# Mutations in a minibinder against Regulator of sigma D

Target, Regulator of sigma D: MPSDTNSQAPSERRARTRKEIKQLIEERNSVLMQYYNLAKHTEDPENDLDSTVELLEEFCQELVDYMATGHFEIYRRIEDGNERRDEITQLAKKIMPRINTTTQIAVAFNDLYDDTSNINSDAFNQLPNYLAKLGEELATRIDLEDKFINTLLMANTPPELSAVSA

Starting binder: MEEFDEEFARIMREIIRDKLAGDIEGIARVIEENAENPDAQEVWSKYENGEISEYELYRIALKAWLR

Co-folded model of the target and the binder:
């Protein structure tokens, strides 16, 4: 008797992929909302470090959550060698270096701002500039992520639905 | 000259993947299967005990992976 080495049916794998993508998009939306709140807050020169601490802490947490979901759920299938479709793996090889750079920038931001007891006046004065840079990196990451997500969804679409959607 | 322990980074990724999926039994299996490299289990235990936050757990794993 052949052993059952196939752990999931194709429809179950498609559902899990969609669940992972939904989670990533929900966390992305939370990061973008917190980014906007923090960025708007720093535009007001009357706002000091004490009034900014909670927004910084919330943003740093959301940013790390978003990065972890990306790297340890969505992109891990490439890292683990569990993805066999050349279209997906070739796209991942092309975009992952840049996605990794955006993650490095996000982690560096968090290293500067996640311990608010260590934020001196120089760091606080630079917060709008570093936040603007991070926003540019997040936008780049989102563009690359969307290309990857779209390729996953197209490859994950049952043939009947693909013929109808075309 | 070697990168930071690639085995630690791999084990941490597997633990975090299972955590994000809510797969508690998967986490236990990863730890058991990698008992010869206990550094990741030690980090996970610190998280479970409240000695490090979820933020620090993910930050450690991301830094290890990016090396």
């Amino acid at each position: 008797m052949p052993s059952d080495t196939n752990s999931q049916a194709p429809s179950e794998r498609r559902a899990r992929t969609r669940k992972e993508i939904k989670q990533l998009i929900e966390e992305r939306n939370s990061v973008l909302m917190q980014y906007y709140n923090l960025a708007k807050h720093t535009e007001d020169p009357e706002n000091d470090l004490d009034s900014t601490v909670e927004l910084l802490e919330e943003f740093c947490q959301e940013l790390v959550d978003y990065m972890a979901t990306g790297h340890f759920e969505i992109y891990r299938r490439i890292e683990d060698g569990n993805e066999r479709r050349d279209e997906i793996t070739q796209l991942a090889k092309k975009i992952m270096p840049r996605i990794n750079t955006t993650t490095q920038i996000a982690v560096a931001f968090n290293d500067l701002y996640d311990d608010t007891s260590n934020i001196n006046s120089d760091a606080f004065n630079q917060l709008p500039n570093y936040l603007a840079k991070l926003g540019e990196e997040l936008a780049t990451r989102i563009d690359l992520e969307d290309k990857f997500i779209n390729t996953l969804l197209m490859a994950n679409t049952p043939p009947e639905l693909s013929a109808v959607s075309a | 000259m070697e990168e930071f322990d690639e085995e630690f980074a791999r084990i941490m990724r597997e633990i975090i993947r299972d955590k994000l999926a809510g797969d508690i039994e998967g986490i236990a299996r990863v730890i058991e299967e990698n008992a010869e490299n206990p550094d990741a289990q030690e980090v996970w235990s610190k998280y479970e005990n409240g000695e490090i936050s979820e933020y620090e757990l993910y930050r450690i794993a991301l830094k290890a992976w990016l090396r």

All structures and binding effects described here were computed, not measured.

## Round 1: A to N at position 21

Honestly, this mutant looked like a wash in the prediction. In the binder's first helix, A21 had no steady target contact, and asparagine only grazed target R16, apparently too lightly to matter.

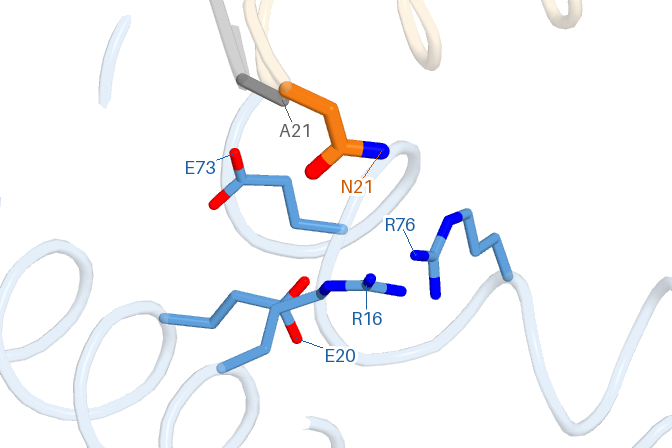
A to N at position 21 near target R16, E20, E73 and R76, with the old side chain gray, the new one orange and target residues blue. Here and below, any dashes link polar atoms that lie close in one sampled model; some don't hold up in repeat predictions, and the text doesn't count them.

## Round 2: R to Y at position 59

This mutation was a large predicted loss for binding. Binder R59, in the fourth helix, had formed a salt bridge with target D111. The tyrosine variant could not be placed reliably, perhaps because a bulky, neutral ring could not replace that charge pairing.

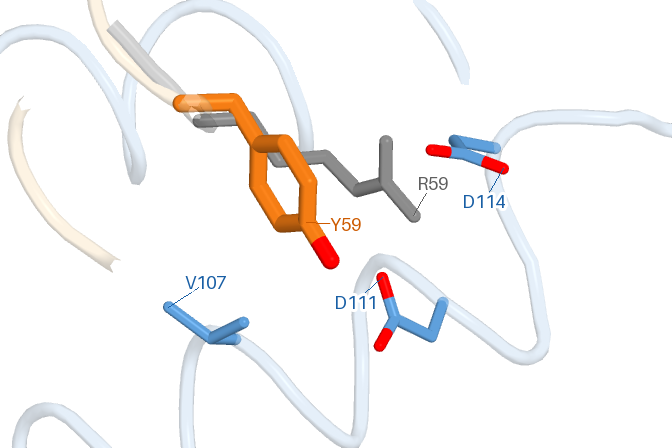
R to Y at position 59, overlaid on the earlier pose, with target V107, D111 and D114.

## Round 3: K to L at position 63

The variant was expected to bind more weakly than the running best. Binder K63 had rested against target V107 while pairing with target D111. Leucine offered hydrocarbon without charge, and no dependable binding arrangement emerged.

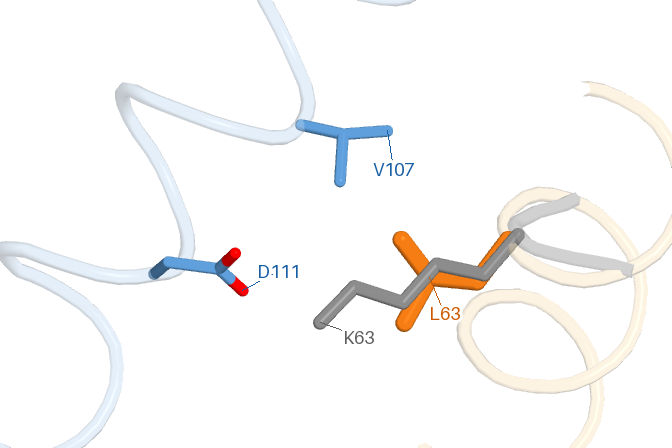
K to L at position 63, with target V107 and D111.

## Round 4: V to A at position 30

The modelled hold on the target was neither tighter nor looser. Neither side chain, in the binder's second helix, touched the target consistently.

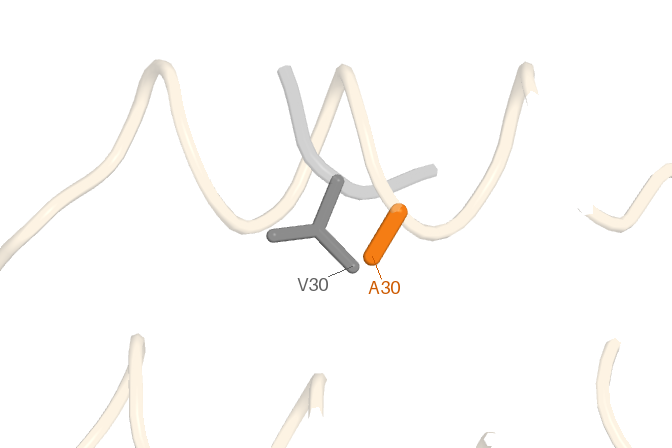
V to A at position 30, with no target residue close enough to draw.

## Round 5: A to E at position 61

Predicted binding worsened sharply. Binder A61, in the fourth helix, had sat against target F72. With glutamate the pose became uncertain, suggesting that a larger, charged group was poorly tolerated beside that nonpolar ring.

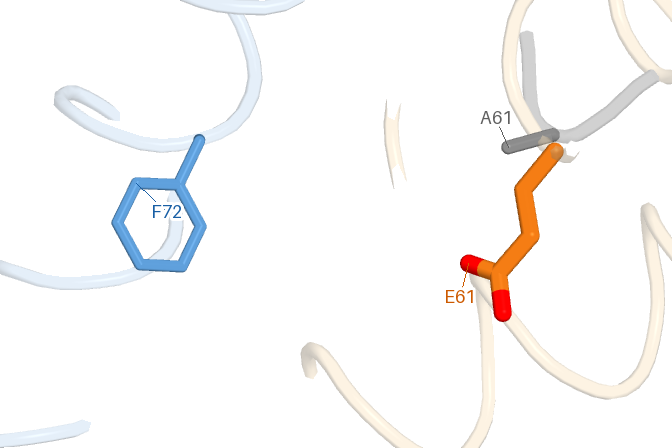
A to E at position 61, with target F72.

## Round 6: Y to V at position 58

The computed result looked like a draw. Binder Y58, in the fourth helix, had covered target V64 and A68; valine reached only V64. Binder L62 traded target H71 for V64, and binder L66 traded target N100 for V107. The aromatic ring seemed dispensable.

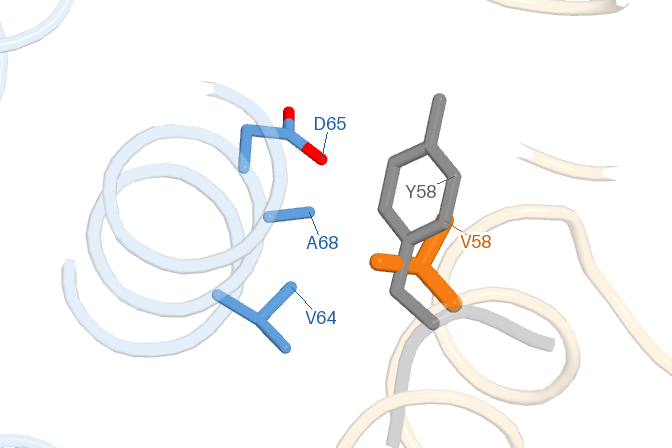
Y to V at position 58, with target V64, D65 and A68.

## Round 7: Y to K at position 58

This mutation was a predicted gain for binding, and the variant replaced the starting design as the running best. Lysine kept the contacts with target V64 and A68 and added a salt bridge to target D65, while binder E54 no longer sat close to that like charge. A hydrocarbon stem with a positive tip plausibly suited this nonpolar patch and its acidic edge.

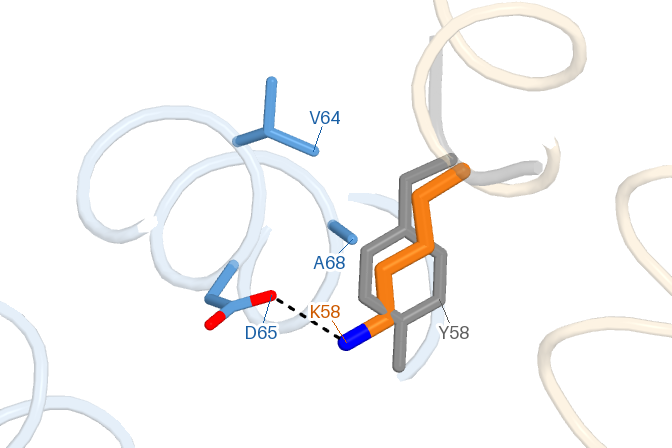
Y to K at position 58, with target V64, D65 and A68.

## Round 8: D to L at position 23

The variant was expected to bind far more weakly than the running best. Binder D23, in a loop, had made no lasting target contact; leucine reached target F72, and the pose shifted. Binder W65 gained hydrogen bonds to target H71 and N100, and binder R17 escaped the like charge of target R76. However, binder R13 and I16 both lost target F72, which may have outweighed those gains.

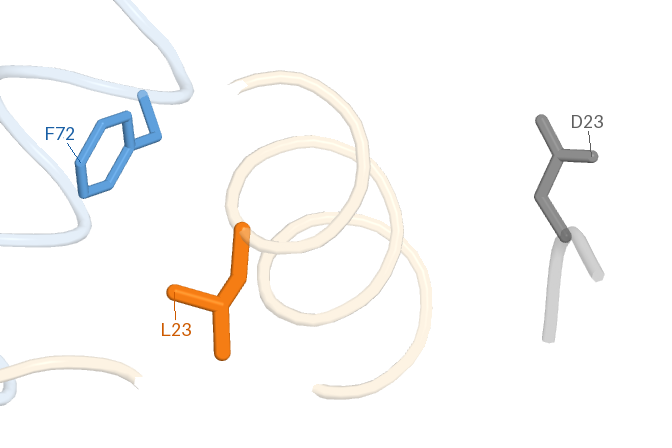
D to L at position 23, with target F72 and the old binder overlaid on the new pose.

## Round 9: V to Y at position 30

The modelled hold became looser. Neither residue engaged the target steadily, so the contacts did not explain the loss.

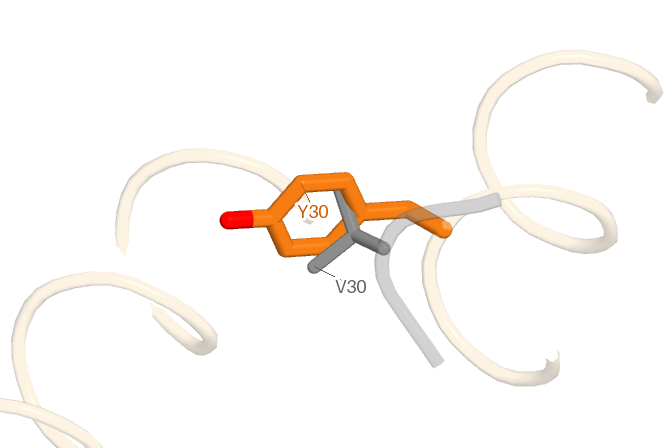
V to Y at position 30, with no target residue within drawing range.

## Round 10: R to L at position 13

Predicted binding worsened. Both arginine and leucine, in the binder's first helix, lay against target F72, leaving the cause unclear.

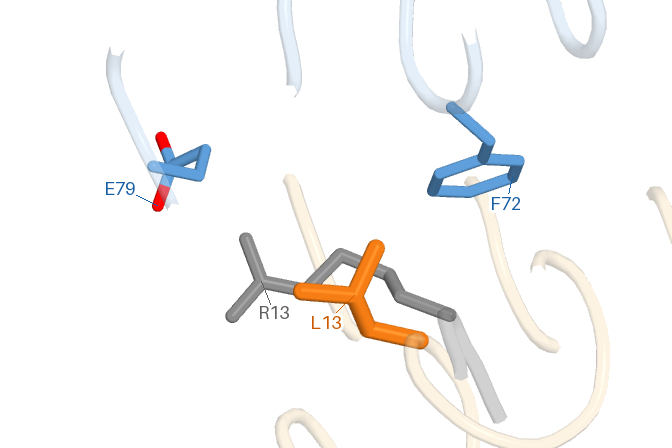
R to L at position 13, with target F72 and E79.

## Round 11: R to K at position 59

This mutant looked like an improvement in the prediction and became the running best. Binder R59 by then formed salt bridges with target D111 and D114, and lysine kept both. Given the tyrosine result, positive charge seemed important here, but the contacts did not reveal why lysine was preferred.

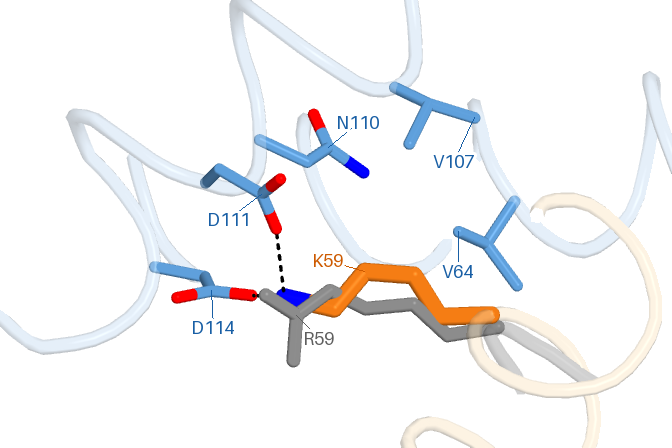
R to K at position 59, with target V64, V107, N110, D111 and D114.

## Round 12: R to F at position 13

This mutation was a non-event for predicted binding. In the running best, binder R13 touched target F72 and now paired with target D80. Phenylalanine lost that salt bridge but spread across target F72, R76 and E79, possibly an even exchange.

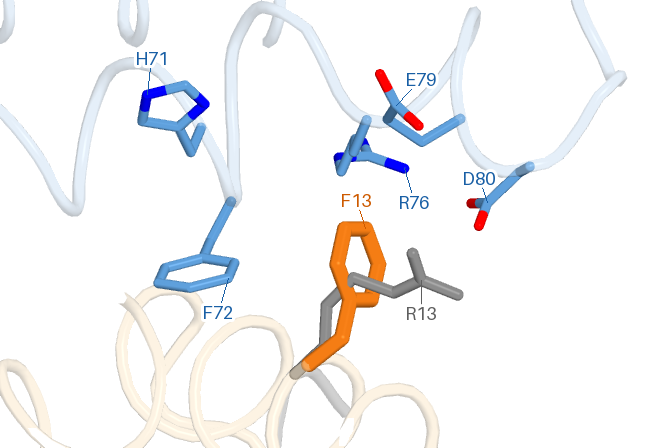
R to F at position 13, with target H71, F72, R76, E79 and D80.

## Round 13: R to Q at position 17

The variant was expected to bind more strongly than the running best, and took its place. Binder R17, in the first helix, had pressed against target R76, bringing two positive charges together. Neutral glutamine touched target F72 instead, and may have relieved repulsion in this arrangement.

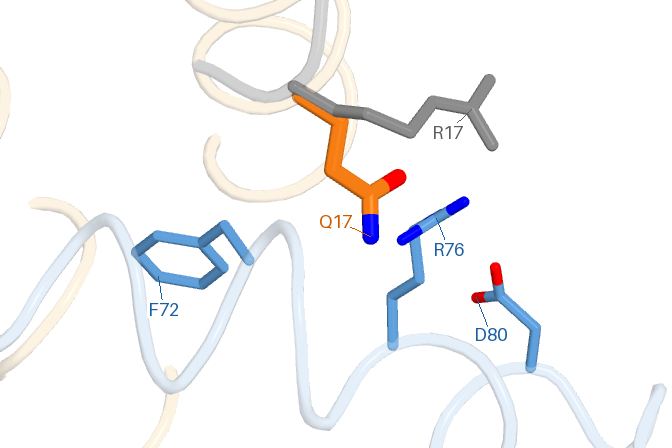
R to Q at position 17, with target F72, R76 and D80.

## Round 14: K to L at position 63

The modelled hold was looser, as in round 3. This time leucine could be seen keeping the contact with target V107 while losing the salt bridge to target D111, which pointed to the charge as lysine's advantage.

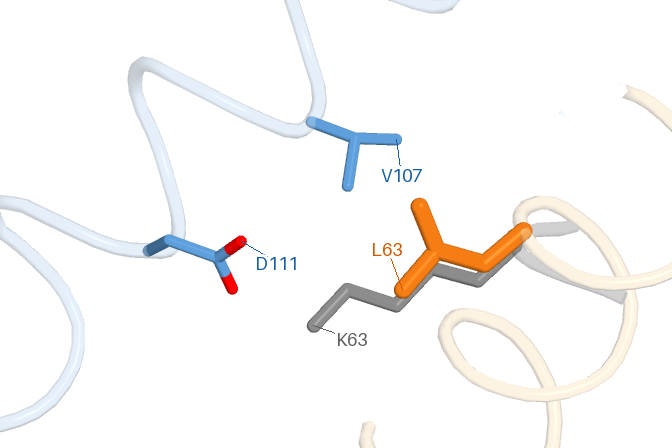
K to L at position 63, with target V107 and D111.

## Round 15: W to Y at position 65

Predicted binding improved, and the mutation was carried forward. In the binder's fourth helix, tyrosine preserved tryptophan's contacts with target H71, F72, E79 and N100, and added hydrogen bonds to the last two. A ring tipped with a hydroxyl probably suited this mix of aromatic and polar neighbors.

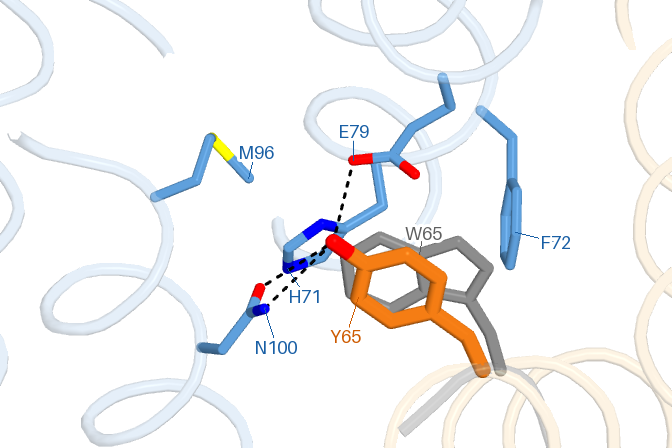
W to Y at position 65, with target H71, F72, E79, M96 and N100.

## Round 16: R to I at position 13

The computed result looked like a wash. Isoleucine stayed against target F72 but gave up the salt bridge to target D80, which therefore seemed optional. The contacts did not explain why the similar leucine had fared worse in an earlier design.

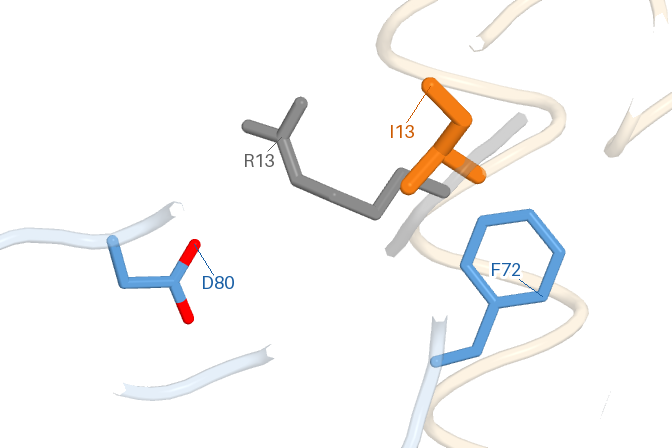
R to I at position 13, with target F72 and D80.

## Round 17: K to N at position 58

This mutation was a predicted loss for binding. Asparagine retained target A68, lost target V64, and replaced the salt bridge to target D65 with a hydrogen bond; binder L62 picked up V64. Tyrosine, valine and lysine had all reached V64, so losing both that contact and the charge was the likely cost.

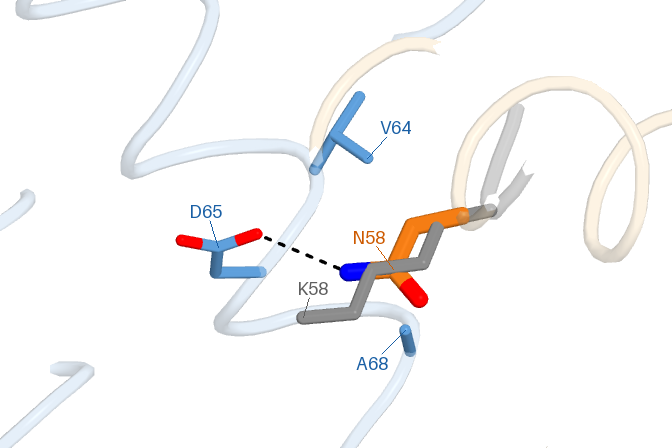
K to N at position 58, with target V64, D65 and A68.

## Round 18: Q to R at position 17

The variant was expected to bind on par with the running best, so glutamine stayed. Binder Q17 had by then touched target F72 and R76; the restored arginine touched R76 and formed a salt bridge with target D80. That pairing, absent just before round 13, might explain why arginine carried no penalty here.

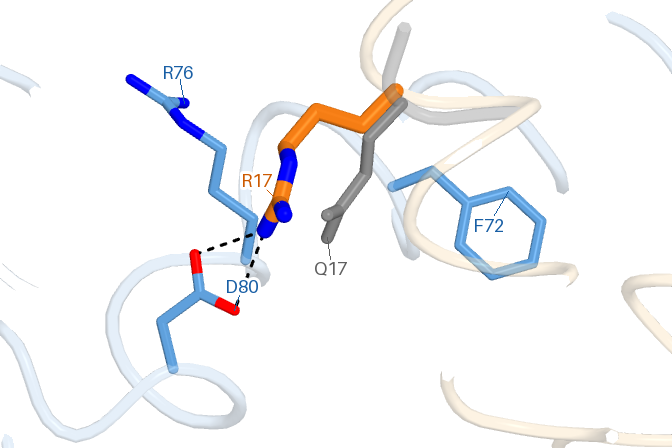
Q to R at position 17, with target F72, R76 and D80.

## The final design

The best design came from round 15: MEEFDEEFARIMREIIQDKLAGDIEGIARVIEENAENPDAQEVWSKYENGEISEYELKKIALKAYLR

It combined R to Q at position 17, Y to K at position 58, R to K at position 59 and W to Y at position 65. Its predicted binding was far better than the starting binder's, and its interface was modelled with confidence.

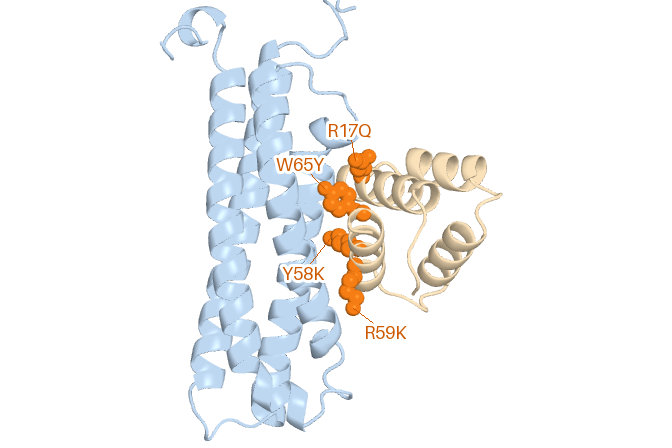
The final complex, with the target pale blue, the binder pale orange and side chains that differ from the start as orange spheres.

## What this target wants from a binder

Along the binder's fourth helix, the predictions favored lysines at positions 58, 59 and 63, facing target D65, D111 and D114. Those at 58 and 63 also covered nonpolar surface. At binder position 65 they favored tyrosine, which combined ring packing with hydrogen bonds. Binder Y55, L62 and L66 supplied further packing, and Y55 hydrogen bonds, though none was varied.

Target F72 gathered binder residues 13, 16, 17, 20, 61, 62 and 65 around it. There the predictions favored small, nonpolar alanine over glutamate at 61. Glutamine at 17 matched or beat arginine, while position 13 accepted arginine, phenylalanine or isoleucine but did worse with leucine.

The predictions argued against removing the positive charges that face the target's aspartates, and against reaching for F72 with leucine at binder position 23 at the expense of the first helix's contacts. They also disfavored bulky tyrosine at binder position 30, even though it lay away from the interface.